Target, mannose-6-phosphate isomerase: MPHPMKLSRADWLRGPDRWRGHVDGARFGAGVTVLFYATETVGEGPKLHVHTYDEIFVIRQGRARFTIGDETIDAEEGDVLFGPANVPHKFVNLGPGRLDTVDIHHSPEWVQTNLE

Starting antibody Fv, with heavy and light chains each numbered sequentially: VH: EVKLHQSGAELVNPGASVKISCKAPGYSKNLNILEWVKQRPGHGLEWIGEIAISIGVTNYNEKFKDKATFTADTSSNTAYMQLSSLTSDDSAVYYCAKYTFKYWGQGTTVTVSS VL: DIELTQSPSSMYASLGERVTITCKASQDIYDDLNWFQQKPGKSPKTLIYHATELEDGVPSRFSGSGSGQDYSLIISSLEFEDMGIYYCLQDFSIPYTFGGGTKLELK

Structure prediction before any mutation:
């Protein structure tokens, strides 16, 4: 059985933003990967892509427009969205201000097929 | 200025095994993943694998899975890499490095004699 | 495995010259690209992490750029102490892989 452990932000932070990076579960024997995404730029966001596994999006701050399959869903702070396996998705910062999300991949590794 | 301290150079016979140690300065830290890297002249740098010292989780580069074995002693913050069935191809400098490769040990030269 | 193609494999440059070394990944690595300098007989030393972030204590003449599959290390004005071998490394997915290296020599 894996032992409990803690990662500090310094261990996963990528770049100058306080909330960008990823924590791949394979490094600890965990079955999920956590991505931290943030942007100050309205209209910015991940381009259309797909995973072979489920993804959950948690809106920590701001407003986003998601495209998940044929659906368009506007989300705000506190909302949780589900992106099913093999269903293409993207999202953009609607503004005003910063968008901050935590994205949970049901996979020990981040695997992505870009469609745009 | 934080340095990882590796065990000294080894001169060994073909077919033997060698065990390299890597000691990190002490910490009660939440993250203690050590990377192992091989460097041969003319072959650049190769990632061998990693070990999460506190929990014993290992990830090996498939190329080295039958060559290298990682262990650790959590109480001394020391990681070990054993190389088995040594051949001349195993003659190299071996480095340990901390997660994200920010800190590197001084290297351990292994020379497999003829 | 993710391949990193580093160019050039070696070069000569004059003091004060702007130097650019490139690293191309075989797939998107989401800025998980690091640059190292290695001097003869020494361990690698981190220069840049996460594509563009300068490591503490590294001179500001070093910078990183790029995204996706294409990344560069730039030395704005070459100094004598910058001679050595430079490597890129992707730490996006296991197995982590290094570029082939760029030997930088004084002209």
């Amino acid at each position: 059985m894996p032992h409990p452990m803690k990662l500090s932000r310094a261990d996963w932070l990528r770049g100058p933003d306080r909330w960008r990076g990823h924590v791949d579960g394979a490094r600890f024997g965990a079955g999920v990967t956590v991505l931290f995404y943030a942007t100050e730029t309205v209209g910015e966001g991940p381009k259309l892509h797909v995973h072979t596994y489920d993804e959950i999006f948690v809106i920590r701050q701001g407003r986003a427009r998601f495209t998940i399959g044929d659906e368009t869903i506007d989300a705000e702070e506190g909302d949780v969205l589900f992106g099913p396996a093999n269903v293409p998705h993207k999202f953009v910062n609607l503004g005003p201000g910063r968008l901050d999300t935590v994205d949970i991949h049901h996979s020990p590794e981040w695997v992505q097929t870009n469609l745009e | 200025e934080v340095k990882l301290h590796q065990s000294g150079a080894e001169l060994v016979n073909p077919g033997a095994s060698v065990k390299i140690s890597c000691k990190a300065p002490g910490y009660s830290k939440n993250l203690n993943i050590l990377e192992w890297v091989k460097q041969r002249p003319g072959h650049g740098l190769e990632w061998i694998g990693e070990i999460a010292i506190s929990i014993g989780v290992t990830n090996y580069n498939e190329k080295f899975k039958d060559k290298a074995t990682f262990t650790a002693d959590t109480s001394s913050n020391t990681a070990y890499m054993q190389l088995s069935s040594l051949t001349s191809d195993d003659s190299a400098v071996y480095y340990c490095a901390k997660y994200t490769f920010k800190y590197w040990g001084q290297g351990t030269t292994v020379t497999v004699s003829s | 495995d993710i391949e990193l193609t580093q160019s050039p494999s070696s070069m000569y440059a004059s003091l004060g010259e702007r130097v650019t070394i490139t690293c191309k990944a075989s797939q998107d690595i989401y800025d998980d690209l690091n640059w190292f300098q290695q001097k003869p007989g020494k361990s690698p030393k981190t220069l840049i992490y996460h594509a563009t972030e300068l490591e503490d204590g590294v001179p500001s003449r070093f910078s990183g750029s790029g995204s996706g599959q294409d990344y560069s290390l730039i030395i704005s004005s070459l100094e004598f102490e910058d001679m050595g071998i430079y490597y890129c490394l992707q730490d996006f997915s296991i197995p982590y892989t290094f570029g082939g290296g760029t030997k930088l020599e004084l002209k």

All structures and outcomes here are computed predictions; none is measured.

## Round 1

Q: Does heavy I33→P/light D28→Q weaken predicted binding?

A: Yes, severely, so the starting design remains the current lead. Heavy I33 rests against target R27, while light D28 only grazes target N114. The variant has no reliable pose, leaving its contacts unknown. Proline may distort the heavy loop beside target R27, but the two edits cannot be separated.

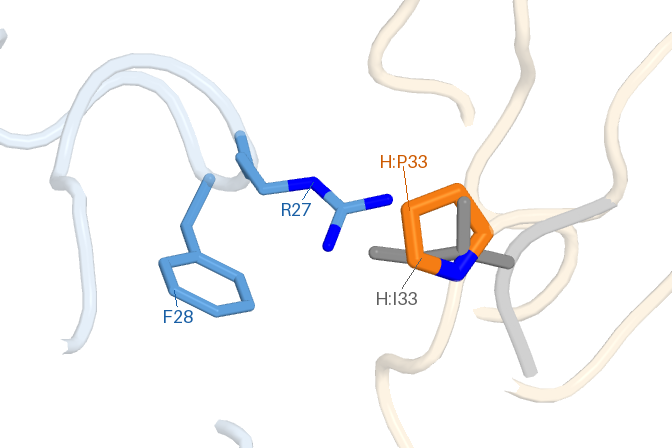
Heavy I33→P overlaid on the earlier pose near target R27 and F28, with the old side chain gray, the new one orange and target residues blue. Throughout, dashed lines are the polar contacts of just the one model drawn; the text counts only contacts that most of the models share.

## Round 2

Q: Does heavy V57→Y/light F92→W improve recognition of the target?

A: No, predicted recognition worsens sharply, and both edits are dropped. Heavy V57 lies against target F28, and light F92 against target W110. The variant cannot be placed with confidence; one or both larger side chains may crowd these hydrophobic contacts.

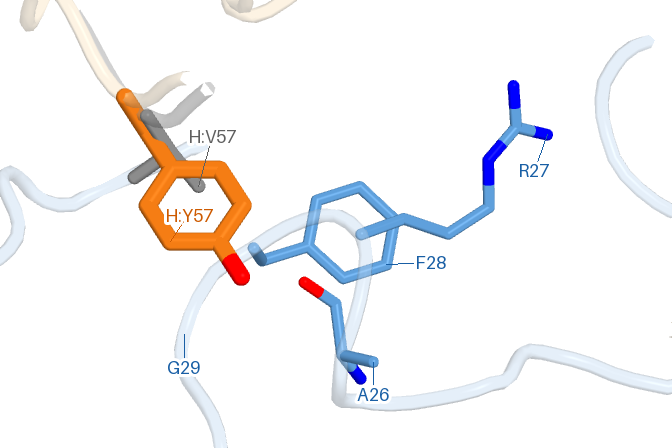
Heavy V57→Y overlaid on the earlier pose near target F28 and G29.

## Round 3

Q: The light D32→Y/light P95→R variant and the current lead bind about equally. True or false?

A: False; the variant is predicted to bind far better and becomes the current lead. Light D32 forms a salt bridge with target R14 and a hydrogen bond with target H22. Tyrosine instead lays its broad ring against both and reaches target W110. Light P95 has no steady partner, whereas arginine pairs with the negative charge of target E109. The heavy chain also gains packing against target M5 and L7. Either edit, or both, could drive the gain.

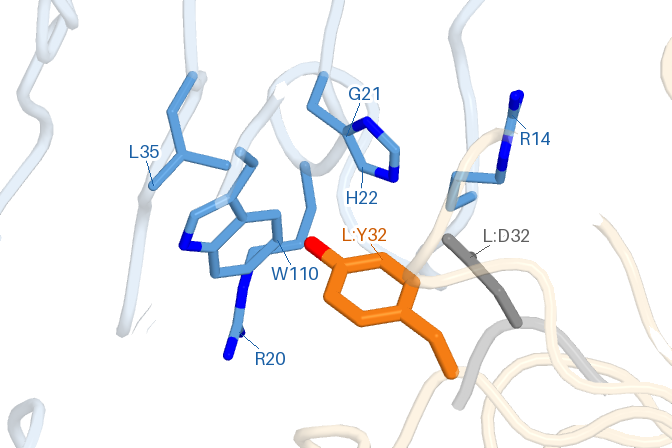
Light D32→Y with target R14, H22 and W110.

## Round 4

Q: Does light Y49→L/light D91→L weaken binding?

A: Yes, modelled binding weakens, and the current lead stands. Light Y49, a framework residue, touches target G15, a contact leucine fails to hold. Light L91 still lies against target R14 but cannot form aspartate's salt bridge. Leaving that arginine without its counter-charge is a plausible cost.

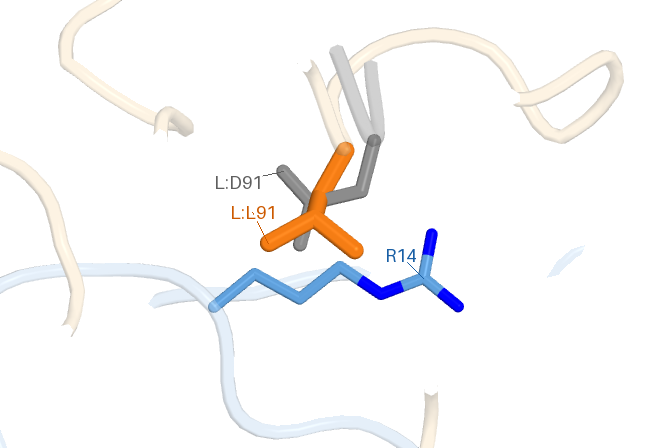
Light D91→L with target R14.

## Round 5

Q: Does heavy L31→D/heavy T100→P improve recognition of the target?

A: Yes, predicted recognition improves, and both edits carry forward. Heavy L31 makes no lasting contact, and aspartate only brushes target M5 and K6. In CDR-H3, proline gives up threonine's hydrogen bond to target R14 but fits against both target D11 and R14. Heavy K98 gains a salt bridge to target D11, and heavy N30 a backbone hydrogen bond to target K6. Proline may steady a useful loop shape, though its share is uncertain.

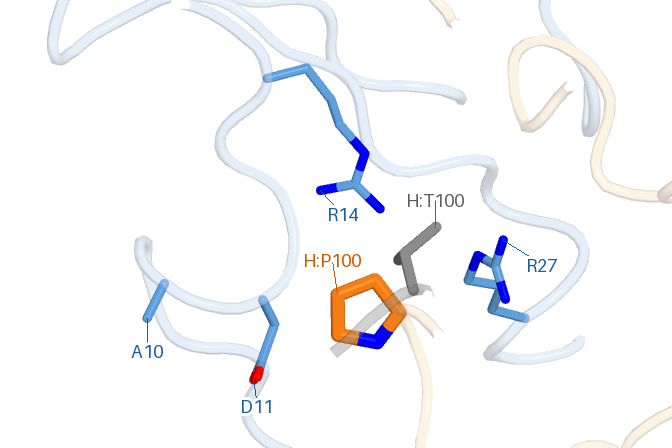
Heavy T100→P with target D11 and R14.

## Round 6

Q: The heavy V57→I/light D91→E variant and the current lead bind about equally. True or false?

A: True, the predictions are about equal, and neither edit is kept. Heavy I57 covers target F28 and G29 as valine does, and light E91 preserves the salt bridge to target R14. Conserving the chemistry appears sufficient, even though heavy K98 loses its bridge to target D11.

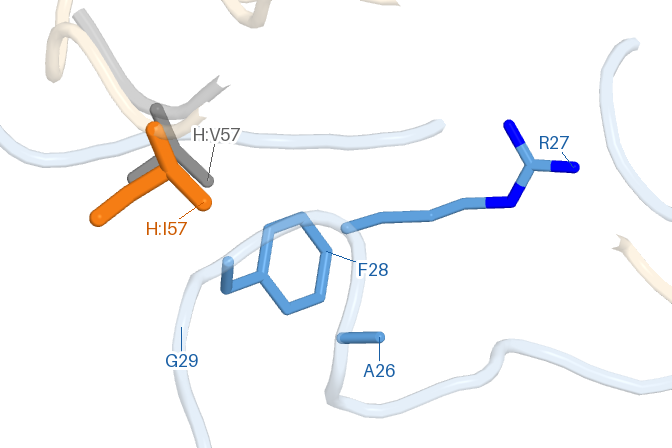
Heavy V57→I with target F28 and G29.

## Round 7

Q: Does heavy N30→Q/light F92→D weaken binding?

A: Yes, it is predicted to, so the current lead stays. Heavy Q30 keeps the backbone hydrogen bond to target K6. Light D92 keeps its backbone bond to target H22 but loses phenylalanine's packing against target W110. A charge beside that ring may be unfavorable, and hydrogen bonds from light D28 and Y32 to the target also disappear.

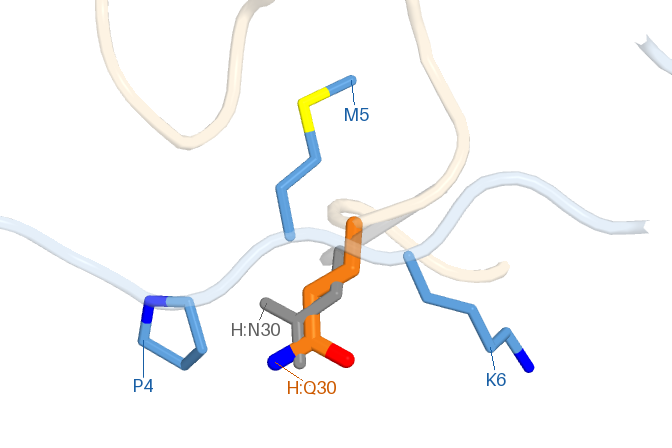
Heavy N30→Q with target P4, M5 and K6.

## Round 8

Q: Does heavy E35→T/light D28→K improve recognition of the target?

A: No, computed recognition is far worse, and the edits are discarded. In the current lead, heavy E35 forms a salt bridge with target R27, and light D28 hydrogen-bonds to target N114. No dependable pose emerges for the variant. Removing an acidic partner of target R27 is a likely cause, although the charge reversal at light 28 could contribute.

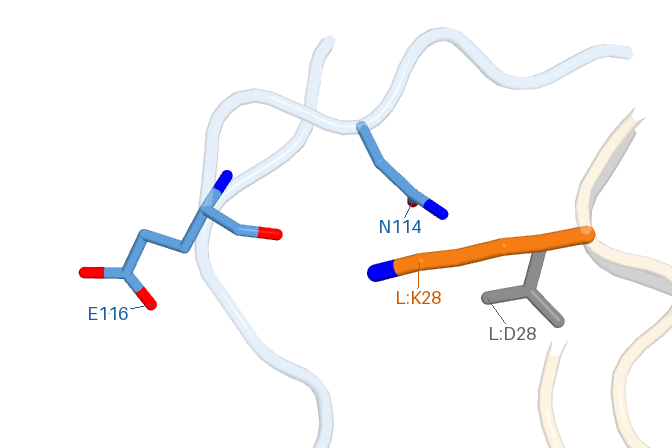
Light D28→K overlaid on the earlier pose near target N114 and E116.

## Round 9

Q: The heavy S54→V/light F92→S variant and the current lead bind about equally. True or false?

A: True, modelled binding is similar, and the current lead is retained. Heavy V54 loses serine's hydrogen bond to the backbone of target P4 and only skims target H3. Light S92 gives up packing against target W110 but keeps the backbone bond to target H22. New contacts, including light Y32 against target G21, may compensate. A ring at light 92 thus seems dispensable.

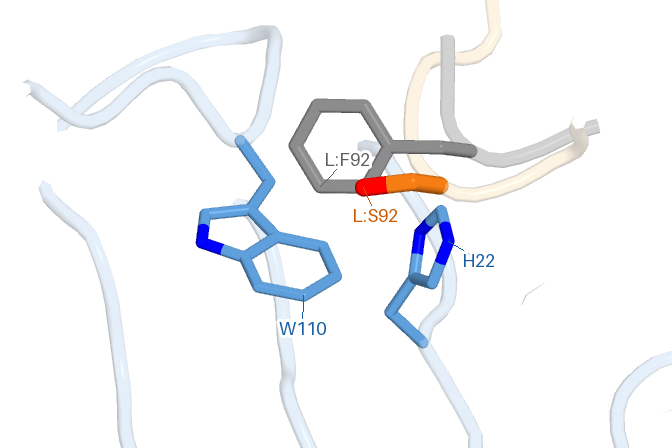
Light F92→S with target H22 and W110.

## Round 10

Q: Does light Y30→R/light R95→I weaken binding?

A: Yes, predicted binding falls, and neither edit stays. Light Y30 lies against target W110, Q112 and N114, hydrogen-bonding to the last two; arginine retains only the first contact. Uncharged light I95 loses the salt bridge to target E109 and finds no steady replacement. Either loss could explain the decline.

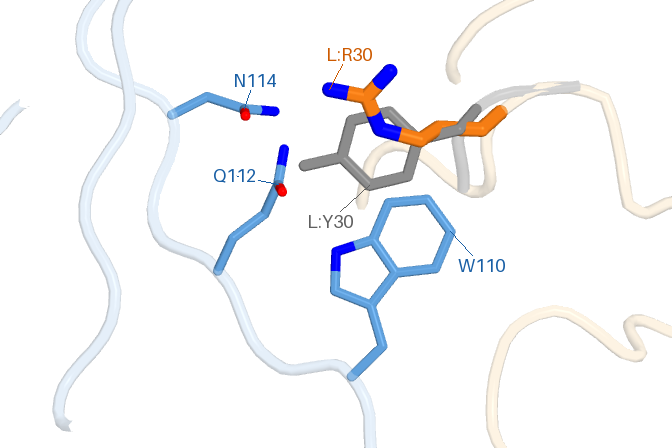
Light Y30→R with target W110, Q112 and N114.

## Round 11

Q: Does heavy N30→T/heavy S54→Q improve recognition of the target?

A: Yes, modelled recognition improves, making this the current lead. Heavy N30 holds target K6 backbone to backbone. Threonine hydrogen-bonds to the backbone of target K6 and S8, and both bonds to and nestles against target D11, while heavy D31 takes over the backbone pairing. Heavy Q54 trades serine's hydrogen bond for faint contact with target H3 and P4. The contacts suggest that threonine's short hydroxyl side chain suits this polar site, but it is not tested alone.

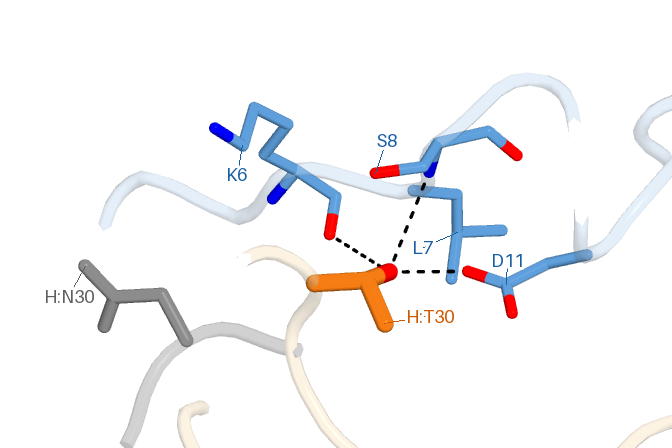
Heavy N30→T with target K6, S8 and D11, the old binder overlaid on the new pose.

## Round 12

Q: The light Y30→H/light D91→Y variant and the current lead bind about equally. True or false?

A: False; the variant is predicted to bind far worse and is set aside. Light Y30 now rests on target P46, whereas histidine meets target W110. Light Y91 loses the salt bridge to target R14 and the backbone bond to target H22, which it scarcely reaches. As in round 4, losing the acid probably hurts, and a bulky ring may add to the cost.

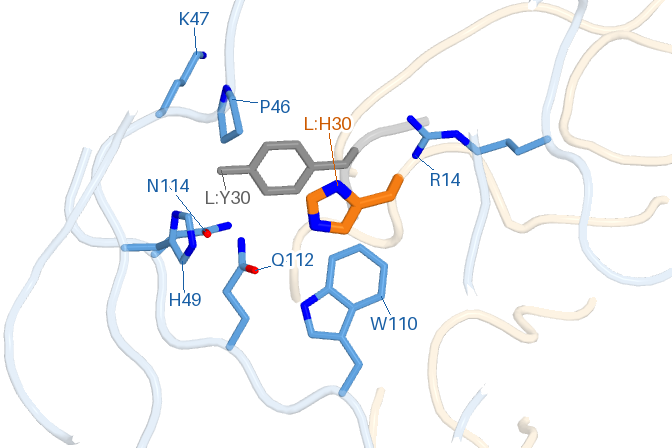
Light Y30→H with target P46, W110 and Q112.

## Round 13

Q: Does heavy Y99→P/light F92→Y weaken binding?

A: Yes, computed binding weakens, leaving the current lead in place. Heavy Y99 spans target L7, D11 and R27, while compact proline only grazes target R14 and R27. Light Y92 keeps its contacts with target H22 and W110 and hydrogen-bonds to the backbone of target Q112. The lost heavy-chain packing therefore seems the likelier cause.

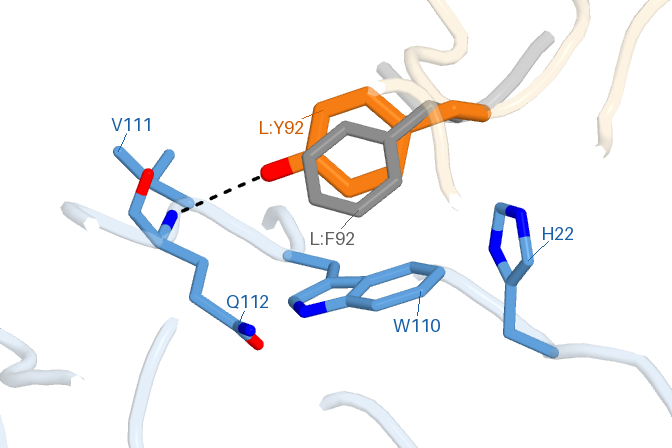
Light F92→Y with target H22, W110 and Q112.

## Round 14

Q: Does light H50→W/light R95→N improve recognition of the target?

A: No, predicted recognition worsens, and the edits are dropped. Light W50 loses histidine's hydrogen bond to the backbone of target R14 but extends its packing to target P16 and R20. Light N95 loses the salt bridge to target E109. Together with round 10, this suggests that the charge pair matters and that extra packing here does not replace it.

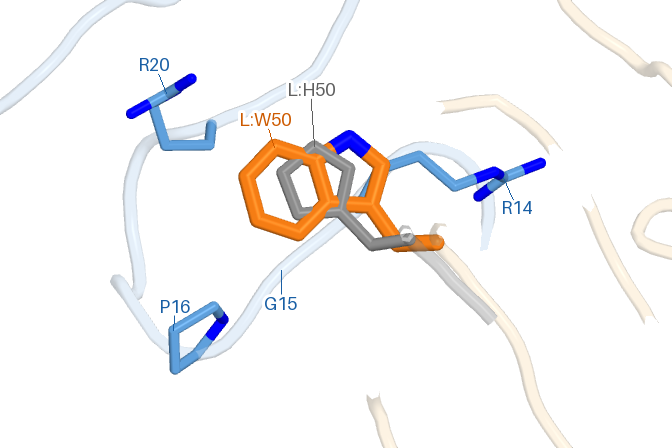
Light H50→W with target R14, G15, P16 and R20.

## Round 15

Q: The light E53→W/light F92→M variant and the current lead bind about equally. True or false?

A: False; the variant is predicted to bind better and becomes the current lead. Light E53 touches target P16, while tryptophan covers both target G15 and P16. Flexible light M92 preserves phenylalanine's contacts with target H22, W110 and Q112. Light H50 loses its hydrogen bond to target R14. A flat ring over the target's glycine and proline may outweigh that loss, though methionine could also help.

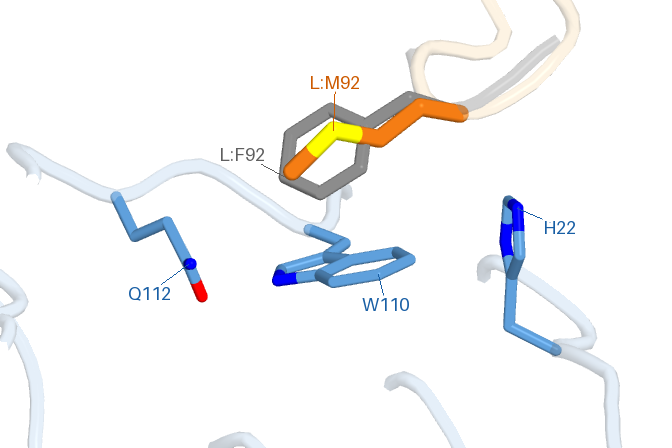
Light F92→M with target H22, W110 and Q112.

## What the predictions favor

The best design overall, predicted to bind far better than the start, carries heavy N30→T/L31→D/S54→Q/T100→P and light D32→Y/E53→W/F92→M/P95→R.

Final sequence: VH: EVKLHQSGAELVNPGASVKISCKAPGYSKTDNILEWVKQRPGHGLEWIGEIAIQIGVTNYNEKFKDKATFTADTSSNTAYMQLSSLTSDDSAVYYCAKYPFKYWGQGTTVTVSS VL: DIELTQSPSSMYASLGERVTITCKASQDIYDYLNWFQQKPGKSPKTLIYHATWLEDGVPSRFSGSGSGQDYSLIISSLEFEDMGIYYCLQDMSIRYTFGGGTKLELK

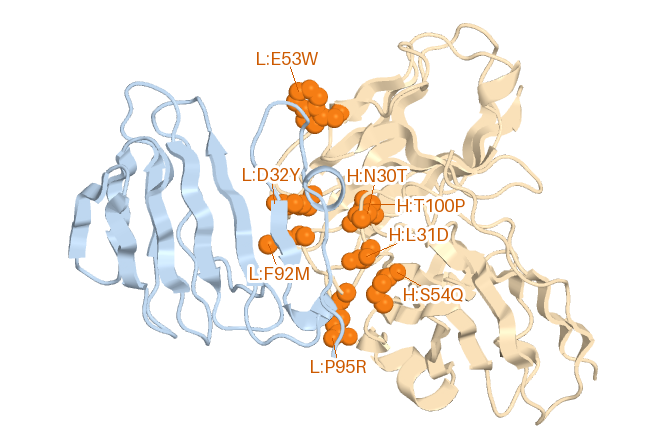
The final complex, with the target pale blue, the binder pale orange and side chains that differ from the start as orange spheres.

Because every edit comes paired, individual preferences are inferred. The predictions favor matching the target's charges: acids at heavy 35 and 50 for target R27, aspartate or glutamate at light 91 for target R14, and arginine at light 95 for target E109.

Around these, they favor broad rings at light 32, light 53 and heavy 99, threonine at heavy 30 and proline at heavy 100 beside target D11, and valine or isoleucine at heavy 57 against target F28. Light 92 bonds to target H22 through its backbone and accepts methionine, phenylalanine or serine.

They disfavor removing the charge at heavy 35, light 91 or light 95, and placing proline at heavy 33 or 99. Replacing light D28 or Y30, putting tyrosine at heavy 57, or putting tryptophan or aspartate at light 92 also accompanies weaker predicted binding.